The target is a polyketide cyclase from Clostridium.

Target sequence: MYKFKNSIFIRKDINEVFNFYTDFKRFCTVWNDILSINKITEGPLTKGSKYENIIIHNGKDFKFNSEIIDIIENHRFIFSTIKYGVKVVYNYEFEVLTKGTLISFRGDVMFNDYPEDLSKDIFDVIVEEDENHLKLIKAYLESNEEIAI

Starting antibody Fv, numbered sequentially along each chain: VH: DVQLQESGPSLVKPSQTLSLTCSVTGDSVTDDVWSWIRKFPGNRLEYMGYVLKDGDTDYNPSLKSRISITRDTSKNQYYLDLNSVTTEDTATYYCANHNGDYWGQGTLVTVSA VL: DIVLTQSPATLSVTPGNSVSLSCRASQSVGERLHWYQQKSHESPRLLIKFVNELESGIPSRFSGSGSGTDFTLSINSVETEDFGMYFCQQRLRPFYTFGGGTKLEIK

Predicted starting complex, target first:
Amino acid sequence: MYKFKNSIFIRKDINEVFNFYTDFKRFCTVWNDILSINKITEGPLTKGSKYENIIIHNGKDFKFNSEIIDIIENHRFIFSTIKYGVKVVYNYEFEVLTKGTLISFRGDVMFNDYPEDLSKDIFDVIVEEDENHLKLIKAYLESNEEIAI
Amino acid sequence: DVQLQESGPSLVKPSQTLSLTCSVTGDSVTDDVWSWIRKFPGNRLEYMGYVLKDGDTDYNPSLKSRISITRDTSKNQYYLDLNSVTTEDTATYYCANHNGDYWGQGTLVTVSA
Amino acid sequence: DIVLTQSPATLSVTPGNSVSLSCRASQSVGERLHWYQQKSHESPRLLIKFVNELESGIPSRFSGSGSGTDFTLSINSVETEDFGMYFCQQRLRPFYTFGGGTKLEIK
């Protein structure tokens, strides 16, 4: 299992930042070329909510699953994904600082029967991808522009 | 493994600037939020301020314009400057990451004529 | 600023007995209350985050409870290595504040 961490400071109120993260359909559109996001479980977003996501990658549809592991208002949002047999647990913690919100991120990456060299290469890509996504989220929230669906 | 070590003078005269260095190993000074905390005689702890990953800073209002936190990415260090010190600034000074996972050993600074 | 009041200031205990340390906030801090241990001549050590989440490597005899304004650190069956200072800290908003500490000492 590989682990990484990051942080980003967003010059917006913690309620606005957290509400963006837990508006999961809108939040996920920053991640990927989303074709569809379908909530599988009934009811509002809560611990145990599950999603089936479809993205376009190299002209083909790819399906992956997401699950909400934990959600505590203005404090913690944890979800997992499984893509191409790689499980990632995304842990976001939210903290008020002067002039905005600090997001402390921790990622746990689990490979099933991957060679060590290949796992390390994939892990490095995941780390870079998440850093880019944090920057995109910051830019979106600080610009007050809405992401079109 | 992440390690922090404070360095600087143990004795500073009133009205001078207290200048301390925190040397960071096992992590980059640009990859976390780094803090200064001090412990006064009588065990009172004070969170002094921090420097963000982009270099922006925030300071305890009790210290106002007296405090400056800076960093040098080439040396992997960050610094505390506290201007116009008095005997009331006598304390043990710690560097730490913002989350409090890693602390330096602390350095006692005495402000005395 | 949010004031944290710790009591008692000093707690004398015989090893093997259990103790509870109190931290009270001047206003609600929700669950953003953390606990540190500091032994003589050592740096503070983070024990518990968010009221009750034990940090890695911290013995299970340590536990935390409470919410809002009233918080407790409990040590079940105190060991000789547990003597020292204990501080609570709030992280609801800047600037973060610490309690005045409780000294745990041998009876």

All structures and binding effects described here are computational predictions, not measurements.

Changing heavy aspartate 56 to glutamate and light arginine 91 to asparagine is predicted to stabilize the complex. In CDR-H2, Glu56 keeps the salt bridge to target Arg11 and also reaches target Lys99. In CDR-L3, Asn91 gives up arginine's salt bridge to target Glu95. Neither substitution can be credited alone, and the variant becomes the parent.

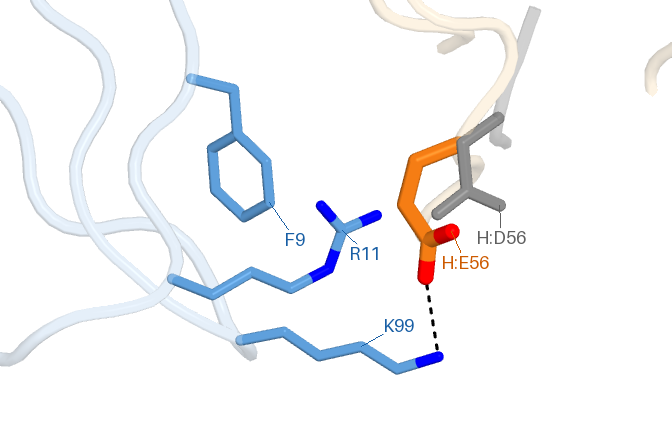
Heavy aspartate 56 to glutamate beside target Arg11 and Lys99, with the old side chain gray, the new one orange and target residues blue. Here and below, any dashes link polar atoms that lie close in one sampled model; the description keeps to bonds found in a majority of the models.

In this model, light proline 94 to serine with light phenylalanine 95 to tyrosine appears to weaken binding. Ser94 hydrogen-bonds to target Thr98 but loses proline's packing on target Val96, and Tyr95 makes no lasting contact. Light Tyr96 also loses its hydrogen bond to the Val96 backbone. Proline's rigidity may help shape CDR-L3, and the parent is kept.

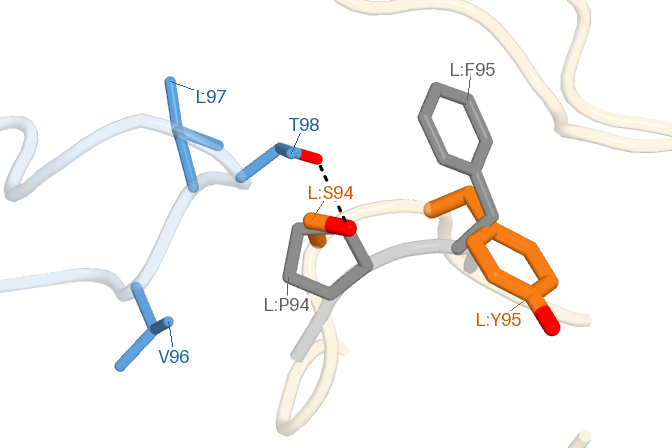
Light proline 94 to serine and phenylalanine 95 to tyrosine, with target Val96, Leu97 and Thr98.

According to the structural model, heavy aspartate 54 to alanine with heavy tyrosine 102 to phenylalanine leaves binding about the same. Ala54 drops a salt bridge to target Arg11, while either ring at heavy 102 only grazes target Lys5. The acid at heavy 56 probably suffices for Arg11. The parent stays.

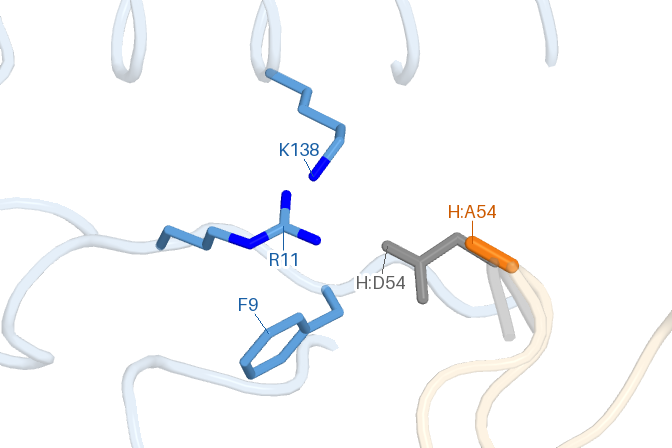
Heavy aspartate 54 to alanine, with target Phe9, Arg11 and Lys138.

As far as predicted binding goes, heavy tyrosine 50 to aspartate with heavy leucine 52 to phenylalanine is neutral. Asp50 largely loses the packing on target Leu97, but Phe52 covers target Phe9 and Leu97 as leucine does. Heavy His98 picks up packing on target Leu102, which may compensate. The parent is unchanged.

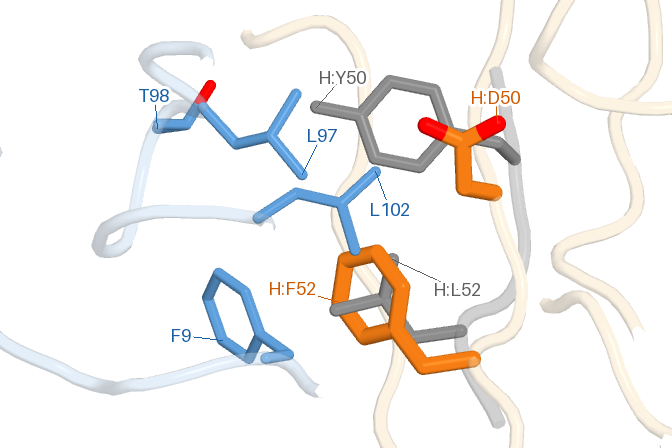
Heavy tyrosine 50 to aspartate and leucine 52 to phenylalanine, with target Phe9, Leu97 and Leu102.

The computed outcome of heavy asparagine 99 to tyrosine with light glutamate 53 to tyrosine is a less stable complex. In CDR-H3, a faint contact with target Ser104 gives way to packing on target Arg106. In CDR-L2, the salt bridge to target Arg76 disappears. That lost charge pair is a plausible cause, though it is not isolated, and the variant is dropped.

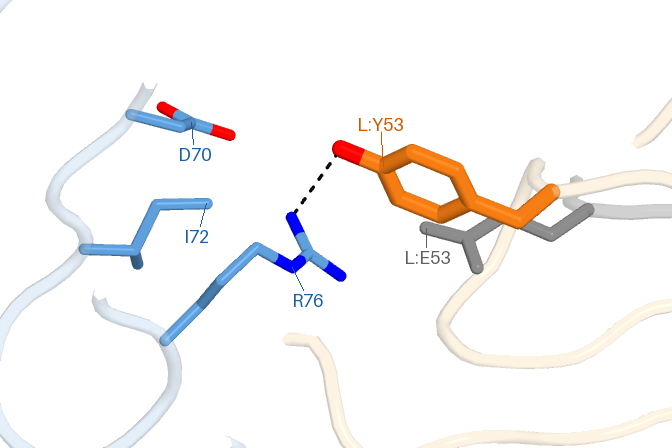
Light glutamate 53 to tyrosine, with target Asp70, Ile72 and Arg76.

In this model, heavy aspartate 58 to phenylalanine with light phenylalanine 50 to leucine appears to leave the antibody worse at binding. Phe58 packs on target Phe9 and Thr98 but cannot make aspartate's hydrogen bonds to the Thr98 side chain and backbone. Leu50 only skims target His75, which the ring packs against. Either loss could matter, and the parent stands.

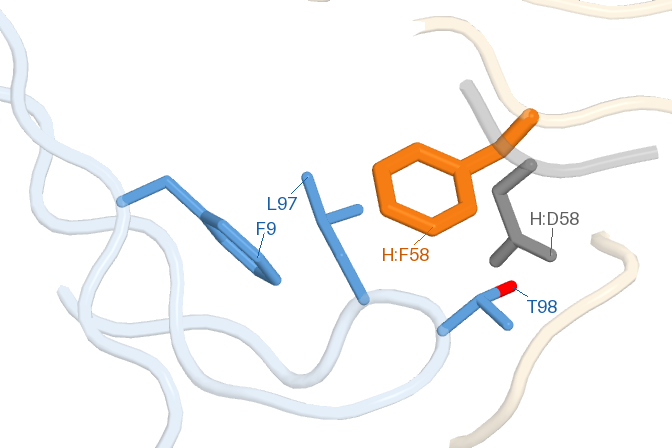
Heavy aspartate 58 to phenylalanine, with target Phe9, Leu97 and Thr98.

According to the structural model, heavy valine 33 to alanine with heavy tyrosine 50 to asparagine has little effect on binding. The smaller side chains let go of target Leu102 and Leu97, respectively. Heavy His98 and Asp58 take up packing on those leucines, suggesting that neighbors can share this job. Neither substitution is kept.

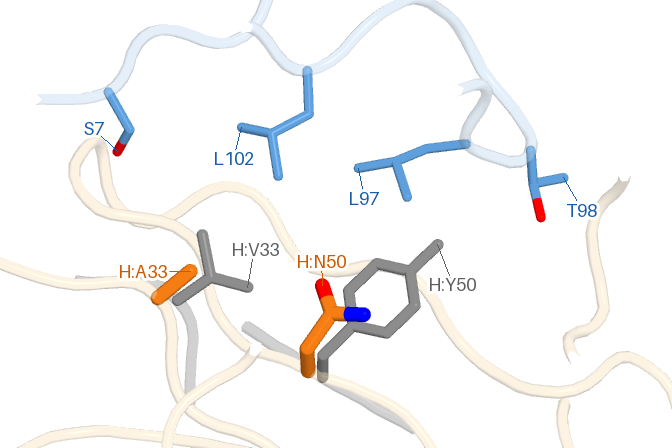
Heavy valine 33 to alanine and tyrosine 50 to asparagine, with target Leu97 and Leu102.

For predicted binding, heavy glutamate 56 to tyrosine with light asparagine 91 to phenylalanine is strongly detrimental. Tyr56 forfeits the salt bridges to target Arg11 and Lys99, and Phe91 engages target Glu95 no more than asparagine does. The antibody shifts on the target, and heavy Asp58 and light Pro94 lose packing on target Thr98 and Val96, respectively. Lost charge pairing and added bulk may both contribute. The parent is retained.

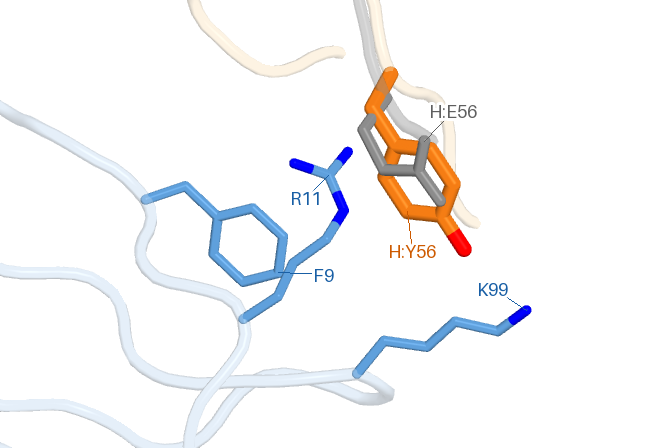
Heavy glutamate 56 to tyrosine, with target Phe9, Arg11 and Lys99.

Changing heavy lysine 53 to asparagine and heavy aspartate 54 to glutamate leaves the complex's predicted stability about the same. Lys53 hydrogen-bonds to target Asn6 and the Ser7 backbone and packs on Ser7, whereas Asn53 bonds to the Ser7 side chain. Glu54 loses the salt bridge to target Arg11, which again looks dispensable from this position. The parent stays.

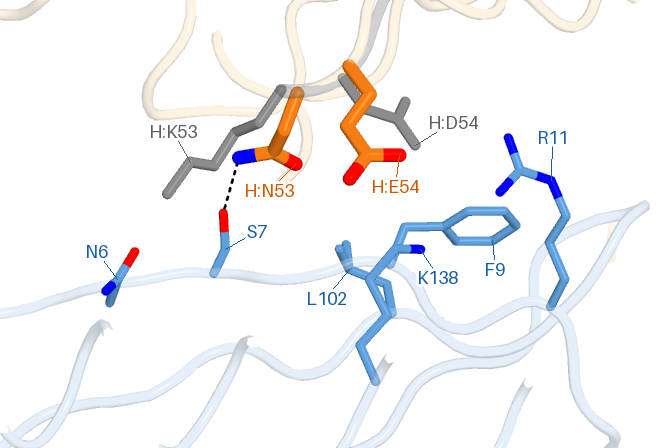
Heavy lysine 53 to asparagine and aspartate 54 to glutamate, with target Asn6, Ser7 and Arg11.

In this model, light glutamate 31 to leucine with light phenylalanine 50 to leucine appears to make binding no better or worse. Leu31 loses a hydrogen bond and packing with target His75, but light Arg32, its CDR-L1 neighbor, takes over the bond. This time Leu50 does pack on His75. Its tolerance here casts suspicion on heavy Phe58 in the earlier pairing, without proving the point. The parent is kept.

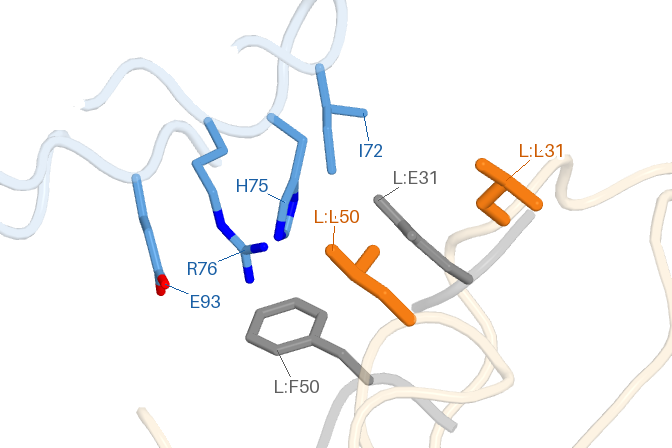
Light glutamate 31 to leucine and phenylalanine 50 to leucine, with target His75, Arg76 and Glu93.

According to the structural model, heavy lysine 53 to glutamine with light arginine 93 to threonine increases binding. Gln53 gives up target Asn6, but hydrogen-bonds to both the backbone and side chain of target Ser7 and packs on target Ile8. Its amide can donate and accept hydrogen bonds and reaches farther than asparagine's, which may suit this strand. Thr93 loses most of arginine's packing on target Val96. Elsewhere, heavy Tyr50 gains a hydrogen bond to the target Thr98 backbone, heavy Asn99 bonds to target Ser104, and light Lys49 pairs with target Glu93. Both substitutions pass into the new parent, their separate effects unknown.

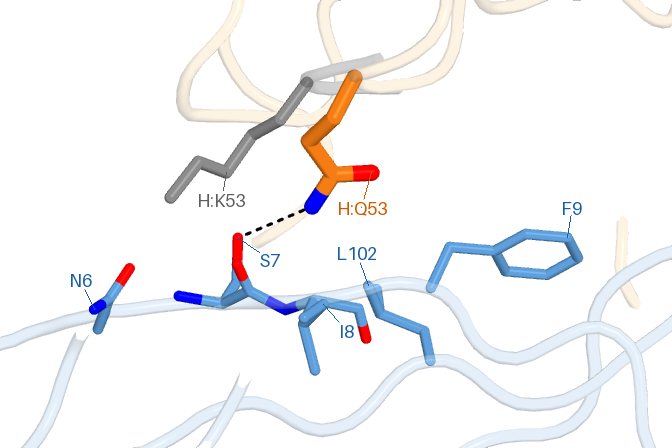
Heavy lysine 53 to glutamine, with target Asn6, Ser7 and Ile8.

As far as predicted binding goes, heavy glutamate 56 to aspartate with heavy threonine 57 to alanine is beneficial. In the current parent, Glu56 only brushes target Arg11 and Lys99, and returning to aspartate restores the Arg11 salt bridge. Heavy Asp58 loses a hydrogen bond to target Thr98. Neither residue at heavy 57 makes steady contact, so any effect there is presumably indirect. The better acid length seems to depend on its surroundings, and this variant becomes the parent.

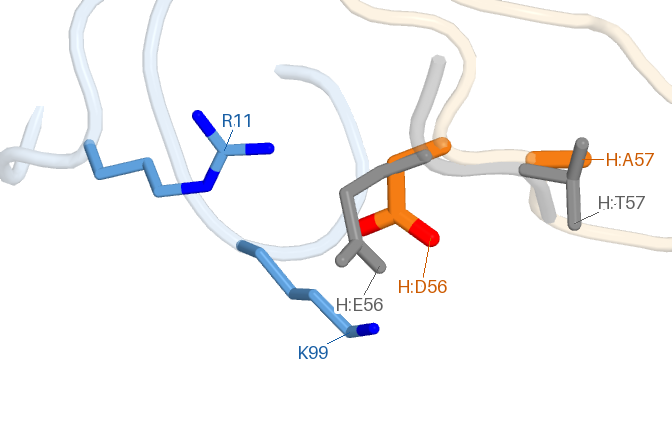
Heavy glutamate 56 to aspartate and threonine 57 to alanine, with target Arg11 and Lys99.

The computed outcome of heavy histidine 98 to glutamine with light asparagine 91 to arginine is a destabilized complex. Gln98 trades histidine's hydrogen bond and packing with target Glu95 for packing on target Leu97 and Leu102, while heavy Val33 loses Leu102. Arg91 regains its salt bridge to Glu95. Histidine may be the better partner for Glu95, or arginine may carry a cost of its own, since its earlier removal accompanied a gain. The parent stands.

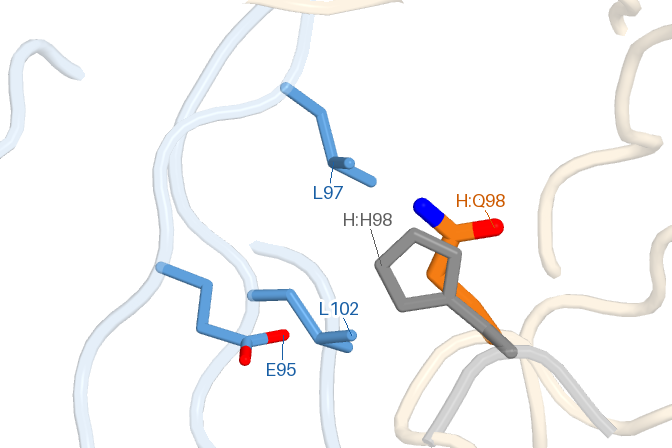
Heavy histidine 98 to glutamine, with target Glu95, Leu97 and Leu102.

In this model, heavy aspartate 56 to asparagine with light phenylalanine 50 to leucine appears to leave the antibody much worse at binding. Asn56 has nearly the same shape as aspartate but no charge, and the salt bridge to target Arg11 goes. Leu50 loses the ring's packing on target His75 and Glu93. The earlier tolerance of Leu50 and the large loss with Tyr56 both point toward the missing acid, though the lost packing may add to it. The variant is dropped.

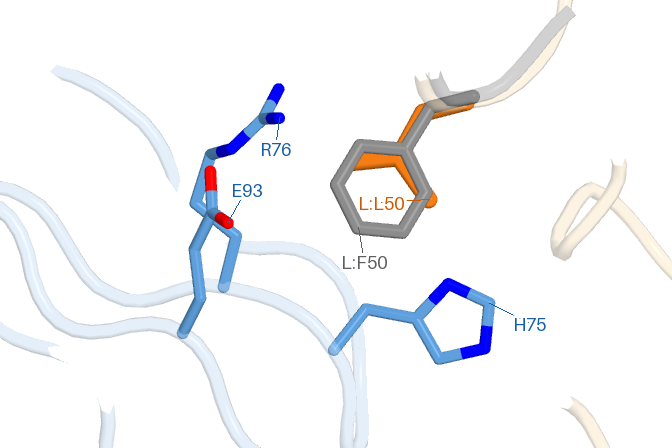
Light phenylalanine 50 to leucine, with target His75, Arg76 and Glu93.

The best design is the parent formed when heavy 56 returns to aspartate. It differs from the start by heavy Gln53 and Ala57 and light Asn91 and Thr93. It is predicted to bind far better than the start, with a confidently modelled interface.

Final design: VH: DVQLQESGPSLVKPSQTLSLTCSVTGDSVTDDVWSWIRKFPGNRLEYMGYVLQDGDADYNPSLKSRISITRDTSKNQYYLDLNSVTTEDTATYYCANHNGDYWGQGTLVTVSA VL: DIVLTQSPATLSVTPGNSVSLSCRASQSVGERLHWYQQKSHESPRLLIKFVNELESGIPSRFSGSGSGTDFTLSINSVETEDFGMYFCQQNLTPFYTFGGGTKLEIK

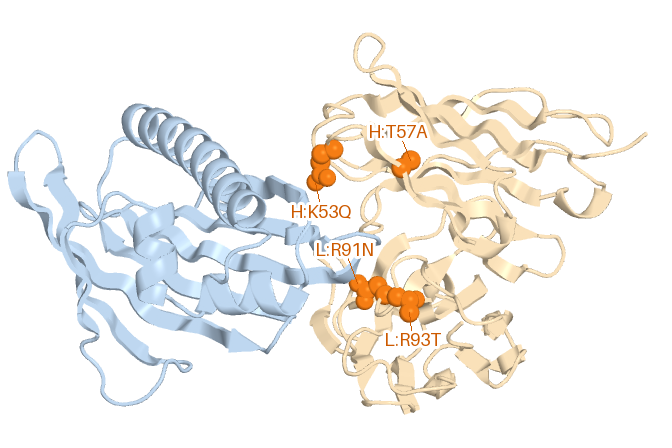
The whole final complex, with the target pale blue, the antibody pale orange and side chains that differ from the start as orange spheres.

The predictions favor, above all, an acid at heavy 56 facing target Arg11, since both variants that remove it fare much worse. Heavy Asp54 pairs with the same arginine but appears replaceable. They also favor heavy Asp58 beside target Thr98 and Lys99, light Glu53 against target Arg76, and heavy His98 and light Tyr96 hydrogen-bonding to target Glu95. Heavy Gln53 suits target Ser7 and Ile8, heavy Asn99 bonds to target Ser104, and light Arg32 holds the backbone of target Asn74 and Phe94.

For packing, the favored design puts a hydrophobic residue at heavy 52 on target Phe9, proline at light 94 on target Leu97, and phenylalanine at light 50 on target His75 and Glu93. Heavy Val33 and Tyr50 cover target Leu102 and Leu97 but tolerate smaller replacements. Because substitutions come in pairs, each preference is an inference. On that basis, the changes to avoid are neutralizing heavy 56, trading the acids at heavy 58 or light 53 for aromatic rings, replacing light Pro94 or heavy His98, and putting a bulky residue at light 91.